Binder design against a CBS domain-containing protein from Cytophagales

The target is a CBS domain-containing protein from Cytophagales, and the binder is a minibinder of 84 residues.

Target sequence: MIAEELINQMIPPLKLSDTPAKAVRWMEEFRVNQLPVVKLRQFLGLITEEDILEAKVAHESLQTVPFGYEDVFVLHNQHFYNVMETAIKNKVQVVPVLDEQREFLGVITVNDTISAFGQMSALQGQGGILVLSMNERDYSLTEISRLVESNNAKILSSYVSPDEVDPFRIRLTLKINTSDLKRIIATFERFNYRITAQYQDATEEKDDQDRLDMLLRFINI

Starting binder sequence: SEERLFERILAYFYPEADFSEKELIERYRILEELMDIYAGFIRKAARGGSPESKRKKKMFESHYRQLAPLKKYYLKKVKEKAAQ

Here is the predicted structure of the unmutated complex.
Amino acid sequence: MIAEELINQMIPPLKLSDTPAKAVRWMEEFRVNQLPVVKLRQFLGLITEEDILEAKVAHESLQTVPFGYEDVFVLHNQHFYNVMETAIKNKVQVVPVLDEQREFLGVITVNDTISAFGQMSALQGQGGILVLSMNERDYSLTEISRLVESNNAKILSSYVSPDEVDPFRIRLTLKINTSDLKRIIATFERFNYRITAQYQDATEEKDDQDRLDMLLRFINI
Amino acid sequence: SEERLFERILAYFYPEADFSEKELIERYRILEELMDIYAGFIRKAARGGSPESKRKKKMFESHYRQLAPLKKYYLKKVKEKAAQ
């Protein structure tokens, strides 16, 4: 997914002629703390609720309100990971999208990036989740993939995160296309991998009637 | 029949003054699962276009609506018990 595909269709840019009251109202309506300001298709920056409050007076227009973030944007053809990086690095809730001529195309909200991440097939598919802990030096996706596949399964997604305590260790999170993780766990342990968590996929399509029958048996009906 | 089964389900949740905190929490969680199950039944019935599918959908919606006040009741009781 690239940035132009993720542009929020609901959030229009503000103009310098707009009132601060309109800006605050739009921030509330769209549930963001900042909005883009544009003049003749040129991105000027992001105005925040704090910028409006610090202006101290009821301005008639945004033309007299100082604001920043003029260098915070992504290009239309950049990967959505770059959108996420830009939002995190600059601590913004919206990411402006520009074309190659630096003309404004729209914004992507943090919620839009969450939705895009959730649309990756691996997150919404059936399967189980395993979390492994290892030294960074021992990480081999090739070996880990081979061990999973030797059990007639496949990795749907994987990601690496830092260990909370030890900076030389990583956590590897795997989404696997089966909820039957027993054999895979045994294989990983045989090869001296440490499993720190496992999660069964609740979306393994359980017949709701079977769920009801089991619940009724539990409560003796 | 489906209606008789549901009547027995409702009877299980009939309030009693002497439920322990553990029993209240357990019943609340069972109600959460029951409502999720019935939401699934509603979604499955909604995919059908037949008169039978529409009748089943209305029935499951009625059951779902009857469980909602029970869930609210048990949550309130759990909070009251925890405050003692």
């Amino acid at each position: 997914m690239i940035a132009e595909e993720l542009i929020n269709q609901m959030i229009p840019p503000l103009k310098l002629s707009d009132t601060p009251a309109k800006a605050v109202r739009w921030m509330e309506e769209f549930r963001v703390n900042q909005l883009p300001v544009v003049k003749l298709r040129q991105f000027l920056g992001l105005i925040t609720e704090e910028d409006i409050l610090e202006a101290k007076v009821a301005h008639e227009s945004l033309q007299t309100v100082p604001f920043g973030y003029e260098d915070v944007f992504v290009l239309h053809n950049q990967h959505f990971y770059n959108v996420m990086e830009t939002a995190i690095k600059n601590k913004v809730q919206v990411v402006p999208v520009l074309d190659e001529q630096r003309e404004f195309l729209g914004v992507i909200t943090v919620n839009d990036t969450i939705s895009a991440f959730g649309q990756m097939s691996a997150l919404q598919g059936q399967g189980g989740i395993l979390v492994l802990s290892m030294n960074e030096r021992d990480y081999s996706l090739t070996e880990i993939s081979r061990l999973v596949e030797s059990n007639n399964a496949k990795i749907l997604s994987s990601y690496v995160s830092p260990d909370e305590v030890d900076p030389f260790r990583i956590r590897l999170t795997l989404k696997i296309n089966t909820s039957d993780l027993k054999r895979i766990i045994a294989t990983f342990e045989r090869f001296n991998y440490r499993i720190t968590a496992q999660y069964q996929d609740a979306t393994e399509e359980k017949d709701d009637q079977d769920r009801l029958d089991m619940l009724l048996r539990f409560i003796n009906i | 029949s489906e209606e008789r089964l549901f009547e027995r389900i409702l009877a299980y949740f009939y309030p009693e003054a002497d439920f322990s905190e553990k029993e209240l929490i357990e019943r609340y969680r069972i109600l959460e699962e029951l409502m999720d199950i019935y939401a699934g039944f509603i979604r499955k019935a909604a995919r059908g276009g037949s008169p039978e599918s529409k009748r089943k959908k209305k029935m499951f919606e009625s059951h779902y609506r009857q469980l909602a006040p029970l869930k609210k009741y048990y949550l309130k009781k759990v909070k009251e018990k925890a405050a003692q």

All structures and binding outcomes reported here are computed by models; none has been measured.

Leu5Glu + Tyr12Phe + Tyr38Arg — effect: unfavorable for predicted binding, so the starting design remains the best design so far. Residues 5 and 12 sit on binder helix 1, and residue 38 on helix 2. Leu5 packs against target Leu216, and Glu5 stays there. Tyr12 rests on target Ile219, and Phe12 keeps that contact while adding Ile221. Position 38 only grazes target Leu212, before and after. A likely reason is that Glu5 sets a charge against an aliphatic leucine, though the three mutations are not separated.

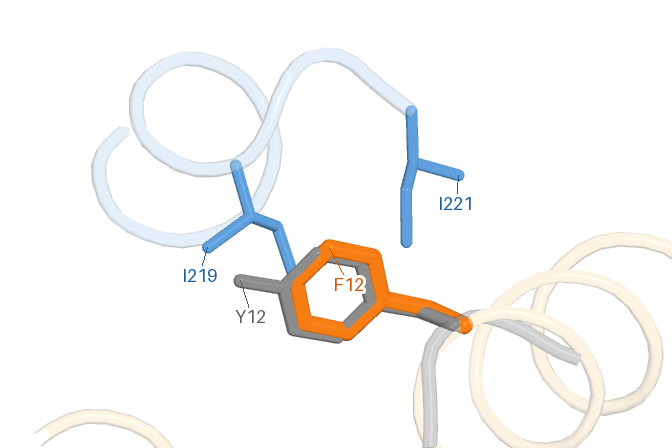
Close-up of Tyr12Phe, with the old side chain in gray, the new one in orange and target residues Ile219 and Ile221 in blue. These views use one predicted model apiece and draw its polar contacts as dashes; only those that persist from model to model count as bonds in the text.

With Ile30Val in place, the target is predicted to be engaged about as well as by the best design so far, which stays unchanged. Residue 30 is on helix 2, where Ile30 packs against target Leu215, Phe218 and Ile219. Val30 touches the same residues. The two side chains are both aliphatic and differ little in size, which probably explains why the exchange is tolerated.

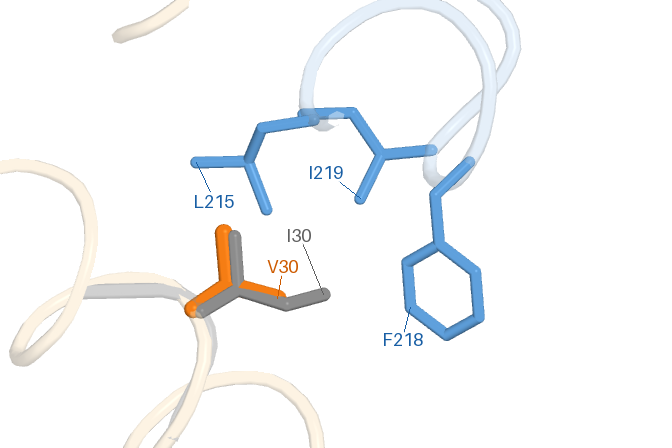
Close-up of Ile30Val with target residues Leu215, Phe218 and Ile219.

The Leu34Ile + Asp36Tyr + Phe41Glu variant is dropped, as it is predicted to bind the target far worse. All three positions are on helix 2. In the best design so far, Leu34 packs on target Leu215, Asp36 forms a salt bridge with target Arg211, and Phe41 lies against target Asp208, Gln209 and Leu212. The model does not place the variant reliably, so its new contacts cannot be read. One plausible problem is Glu41, which replaces an aromatic ring with a negative charge near the acidic Asp208, but the mutations are tested only together.

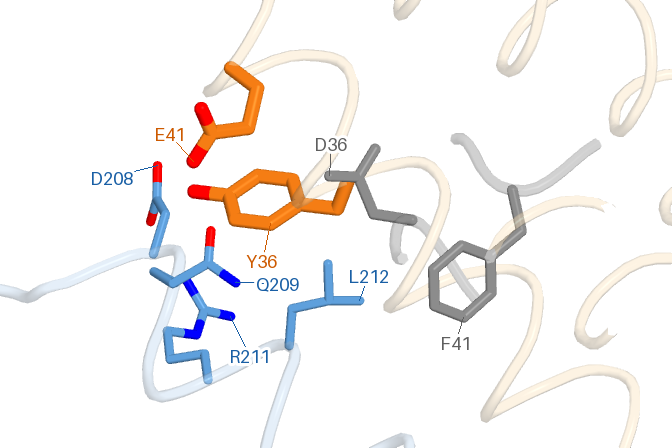
Close-up of Asp36Tyr and Phe41Glu with target residues Asp208, Gln209, Arg211 and Leu212.

Arg8Tyr + Tyr12Leu + Glu33Lys — predicted call: worse, and none of the three is carried forward. Positions 8 and 12 are on helix 1, and position 33 is on helix 2. Arg8 packs on target Ile221, whereas Tyr8 has no lasting contact. Leu12 still reaches target Ile219, and Lys33 still lies on target Leu215, as Glu33 does. Elsewhere, Phe13 and Arg27 now meet target Ile221 and Ala82 meets Pro12, while Glu26 and Ile30 both lose target Phe218. The lost nonpolar contact at Phe218 may outweigh the gains, but no single mutation can be blamed.

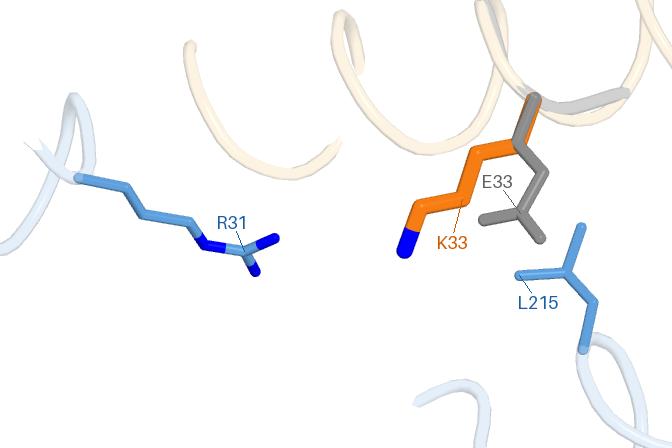
Close-up of Glu33Lys with target residues Arg31 and Leu215.

Logged for Glu2His: predicted affinity for the target is maintained, at about the same level, and the best design so far does not change. Residue 2 lies near the start of helix 1. Neither Glu2 nor His2 makes a lasting contact with the target, which fits the small effect. The binder's modelled placement does shift, and the contacts give no reason for that.

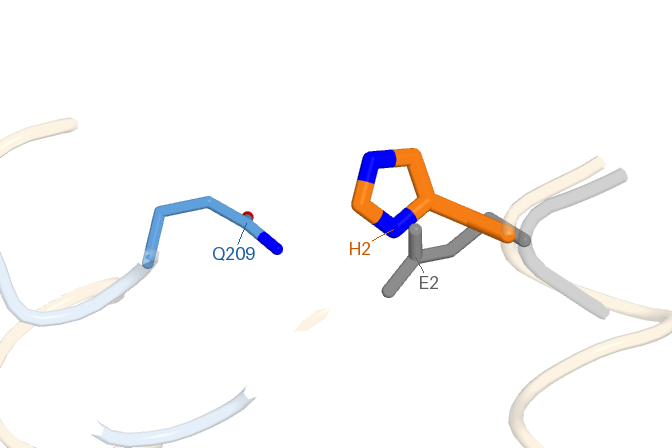
Close-up of Glu2His with target residue Gln209.

Binding is evaluated computationally for Ile30Thr + Asp36Phe, which is predicted to hurt it; the pair is not kept. Both positions are on helix 2. Ile30 packs on target Leu215, Phe218 and Ile219, and Asp36 pairs with target Arg211. The variant's pose is too uncertain to show what replaces these contacts. Phe36 cannot supply the negative charge that Asp36 offers to Arg211, and Thr30 is more polar than the isoleucine or valine seen at that position, so either change could contribute.

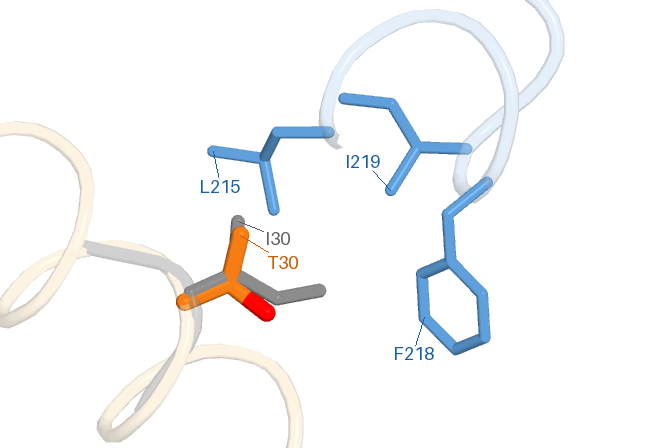
Close-up of Ile30Thr with target residues Leu215, Phe218 and Ile219.

Tyr12Phe + Leu34Lys + Phe41Leu — effect: strongly unfavorable for predicted binding, leaving the best design so far in place. Position 12 is on helix 1 and the other two are on helix 2. The residues being replaced pack on target Ile219 (Tyr12), on Leu215 (Leu34), and on Asp208, Gln209 and Leu212 (Phe41). No trustworthy placement emerges for the variant. Lys34 would bring a positive charge to a spot where leucine meets leucine, a plausible cost, although the loss of the Phe41 ring cannot be ruled out.

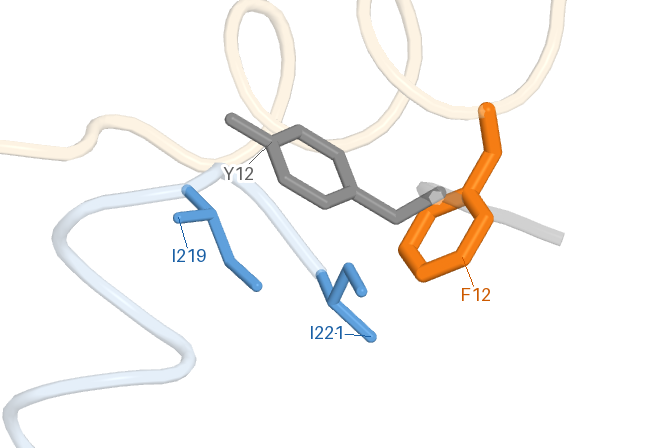
Close-up of Tyr12Phe with target residues Ile219 and Ile221.

With Arg8Phe + Gly40Tyr in place, the target is predicted to be engaged far worse than by the best design so far, and neither mutation is retained. Arg8, on helix 1, packs on target Ile221. Gly40, on helix 2, comes only slightly into contact with target Asp208. The model again gives no dependable pose for the variant. Tyr40 puts a bulky ring where there was no side chain at all, which may disturb the fit, but the contribution of Phe8 is not isolated.

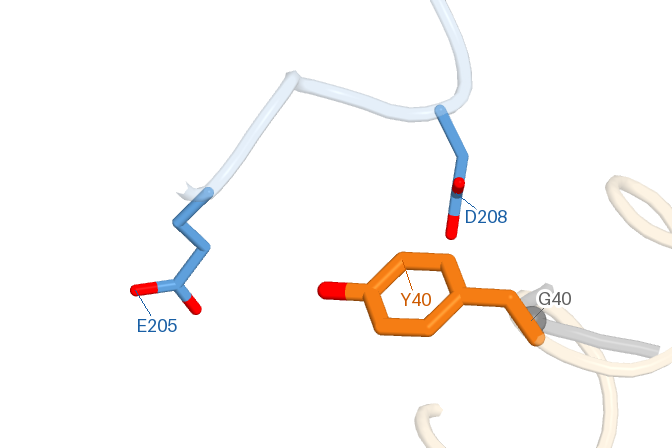
Close-up of Gly40Tyr with target residues Glu205 and Asp208.

The Arg8Lys + Tyr28Val + Arg29Gln variant is kept, as it is predicted to bind the target better; all three mutations are carried forward. Lys8, on helix 1, packs on target Ile221 just as Arg8 does, and both side chains are positively charged. Positions 28 and 29, on helix 2, have no lasting contact with the target before or after. The listed contacts therefore do not explain the gain, nor do they show which mutation supplies it.

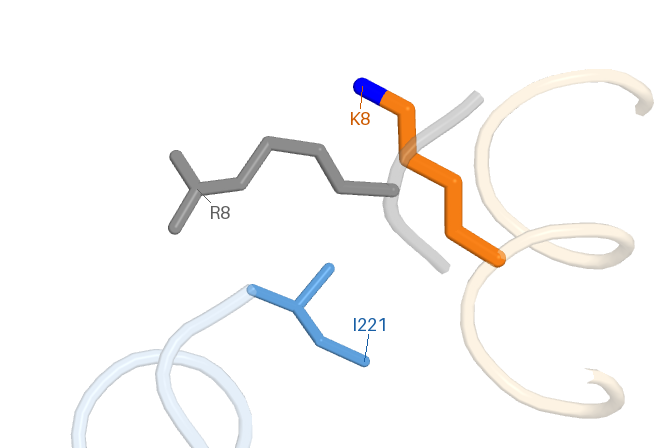
Close-up of Arg8Lys with target residue Ile221.

Lys79His + Ala82Leu — predicted call: better, and both mutations join the best design so far. They sit on helix 3, where neither original residue holds a lasting contact. The His79 side chain hydrogen-bonds to the backbone of target Gln9 and Met10. Leu82 packs on target Pro12, Trp26 and Phe30, and its backbone hydrogen-bonds to target Lys22. Nearby, binder Glu21 forms a salt bridge with target Arg25, Ile25 reaches Phe30, and Leu75 reaches Met10. The larger nonpolar side chain at position 82 probably helps, but the two mutations are not tested apart.

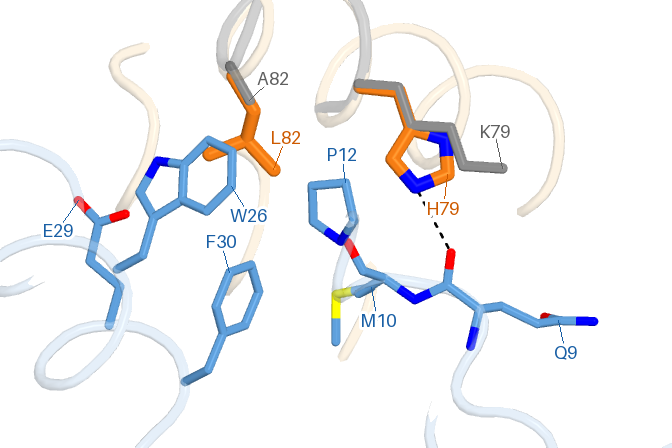
Close-up of Ala82Leu and Lys79His with target residues Gln9, Met10, Pro12, Trp26, Glu29 and Phe30.

Logged for Ile25Ala + Val28Tyr: predicted affinity for the target is worsened, and the best design so far stands. Both positions are on helix 2. Ile25 packs on target Met10, Glu29 and Phe30, while Ala25 has only marginal contact with Met10. Val28 now packs on Met10, and Tyr28 does too. The likelier cause is the small alanine, which gives up much of the nonpolar surface of isoleucine, though Tyr28 may also matter.

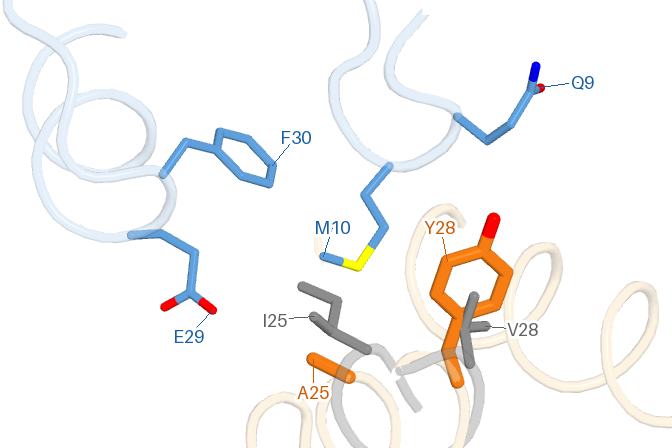
Close-up of Ile25Ala and Val28Tyr with target residues Gln9, Met10, Glu29 and Phe30.

Binding is evaluated computationally for Phe41Ile + Leu82Asp, which is predicted to hurt it badly; neither mutation is adopted. On helix 2, Phe41 packs on target Asp208, Gln209 and Leu212, but Ile41 keeps only Asp208. On helix 3, Asp82 loses the contacts of Leu82 with Pro12, Trp26 and Phe30, along with the backbone hydrogen bond to target Lys22. His79 also loses its bond to the Gln9 backbone, while Arg47 gains a contact with target Gly125. A charged side chain is a poor substitute for leucine beside nonpolar residues, which probably accounts for part of the loss.

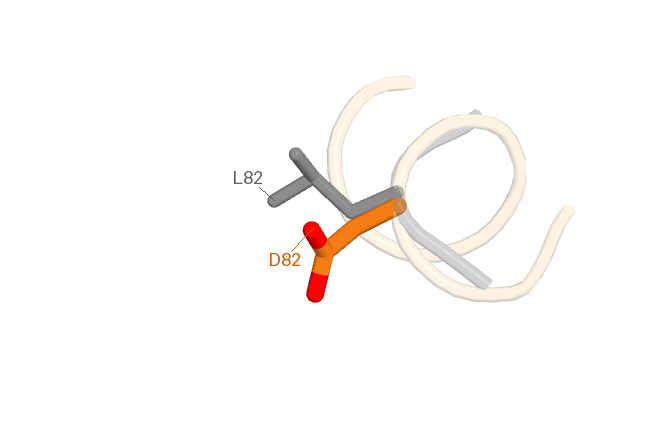
Close-up of Leu82Asp, with no target residue close enough to be drawn.

Val78Leu — effect: favorable for predicted binding, and the mutation is carried forward. Residue 78 is on helix 3. Val78 has no lasting contact with the target, whereas Leu78 packs on target Met10. Lys71, on the same helix, also gains a hydrogen bond to target Gln9. As the only mutation in this design, Val78Leu can be credited with the predicted gain, probably because the larger aliphatic side chain reaches the methionine.

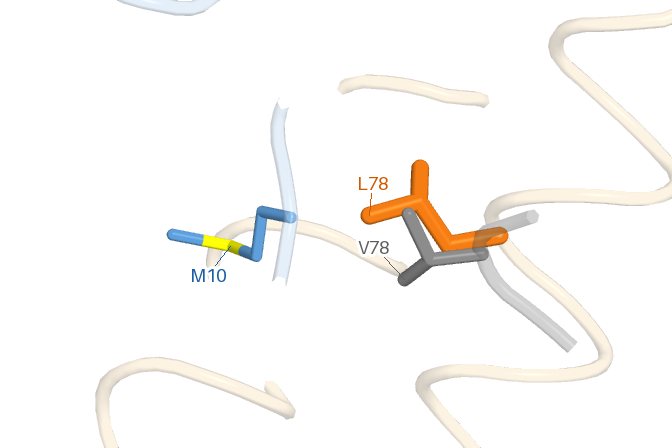
Close-up of Val78Leu with target residue Met10.

With Lys22Met + Leu82Gln in place, the target is predicted to be engaged far worse than by the best design so far, which is left as it was. Binder Lys22, on helix 2, forms a salt bridge with target Glu28 and packs on Glu29. Leu82, on helix 3, covers target Pro12, Trp26 and Phe30. The variant has no reliable modelled pose. Met22 cannot pair with an acidic residue, and Gln82 is polar where the target is largely nonpolar; either or both may be responsible.

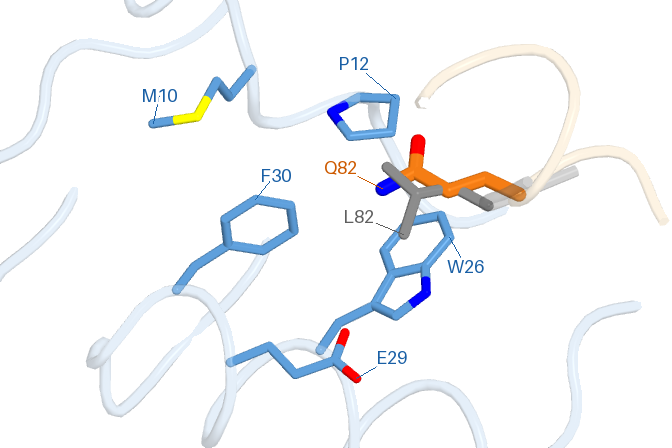
Close-up of Leu82Gln with target residues Met10, Pro12, Trp26, Glu29 and Phe30.

The Ile9Asn + Glu21His + Ala83Gln variant is dropped, as it is predicted to bind the target far worse. Asn9, on helix 1, still packs on target Leu216 and adds a hydrogen bond to Asn220. On helix 2, His21 loses the salt bridge to target Arg25 and only skims Glu29. On helix 3, Gln83 hydrogen-bonds to target Lys22, which Ala83 merely brushes. Lys8 loses target Ile221. Polar Asn9 is probably a weaker partner than isoleucine for Leu216, but the contacts do not fully explain so large a drop.

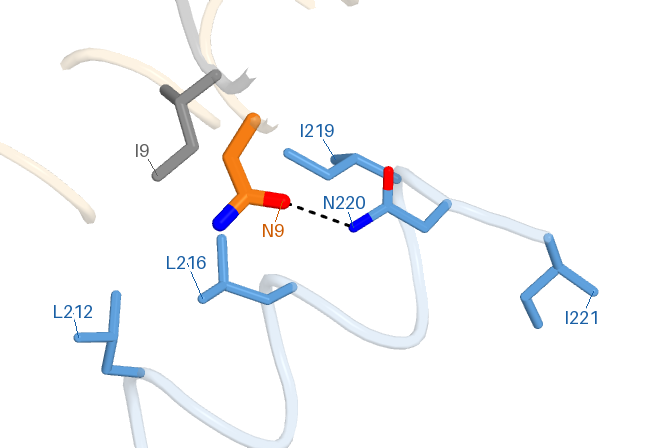
Close-up of Ile9Asn with target residues Leu212, Leu216, Ile219, Asn220 and Ile221.

Glu21Ala + Glu26Gln + Asp36Ser — predicted call: no clear difference, so the best design so far is retained. All three positions are on helix 2. Ala21 loses the salt bridge to target Arg25, but also the like charge near Glu29. Gln26 still packs on target Phe218, and Ser36 replaces the salt bridge to Arg211 with a hydrogen bond. His79 gains target Pro12, the Leu82 backbone bonds to Trp26 instead of target Lys22, and binder Lys22 loses Glu29. The near-even result may reflect losses and gains that offset each other.

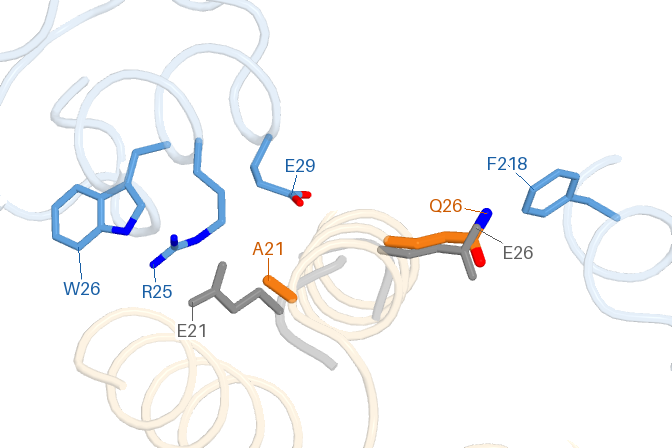
Close-up of Glu21Ala and Glu26Gln with target residues Arg25, Trp26, Glu29 and Phe218.

The overall best design carries Arg8Lys, Tyr28Val, Arg29Gln, Val78Leu, Lys79His and Ala82Leu, and is predicted to bind far better than the starting design.

Final binder sequence: SEERLFEKILAYFYPEADFSEKELIERVQILEELMDIYAGFIRKAARGGSPESKRKKKMFESHYRQLAPLKKYYLKKLHEKLAQ

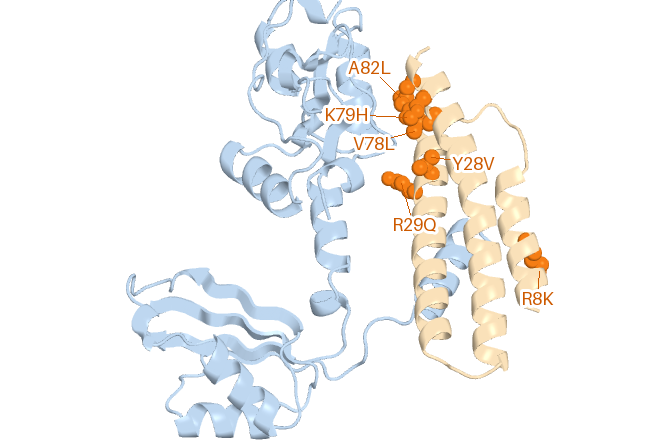
The whole final complex, with the target in pale blue, the binder in pale orange and the side chains that differ from the start as orange spheres.

Overall, the predictions favor a binder that covers two nonpolar regions of this target and pairs with the charges around them. At the first region, Leu5, Ile9 and Tyr12 on helix 1 and Ile30, Leu34 and Phe41 on helix 2 face target residues from Leu212 to Ile219. Aliphatic side chains suit positions 5, 9, 30 and 34, and valine serves about as well as isoleucine at 30. Position 41 appears to want the phenylalanine ring: glutamate, leucine and isoleucine all occur there in much weaker designs, though never alone.

At the second region, Ile25, Leu75, Leu78 and Leu82 meet target Met10, Pro12, Trp26 and Phe30. Leucine at 78 is the clearest single gain, and leucine at 82 is favored over aspartate or glutamine, with the caution that those designs carry other mutations. His79 adds a polar link to the target backbone.

Among the charged positions, Lys22 suits target Glu28, and position 36 should offer Arg211 a polar partner: aspartate or serine appears acceptable, while tyrosine and phenylalanine occur only in weaker designs. What the predictions advise against is charge or polarity at the nonpolar positions, a small residue at 25, and a bulky ring at 40, although the last two are seen only in combination.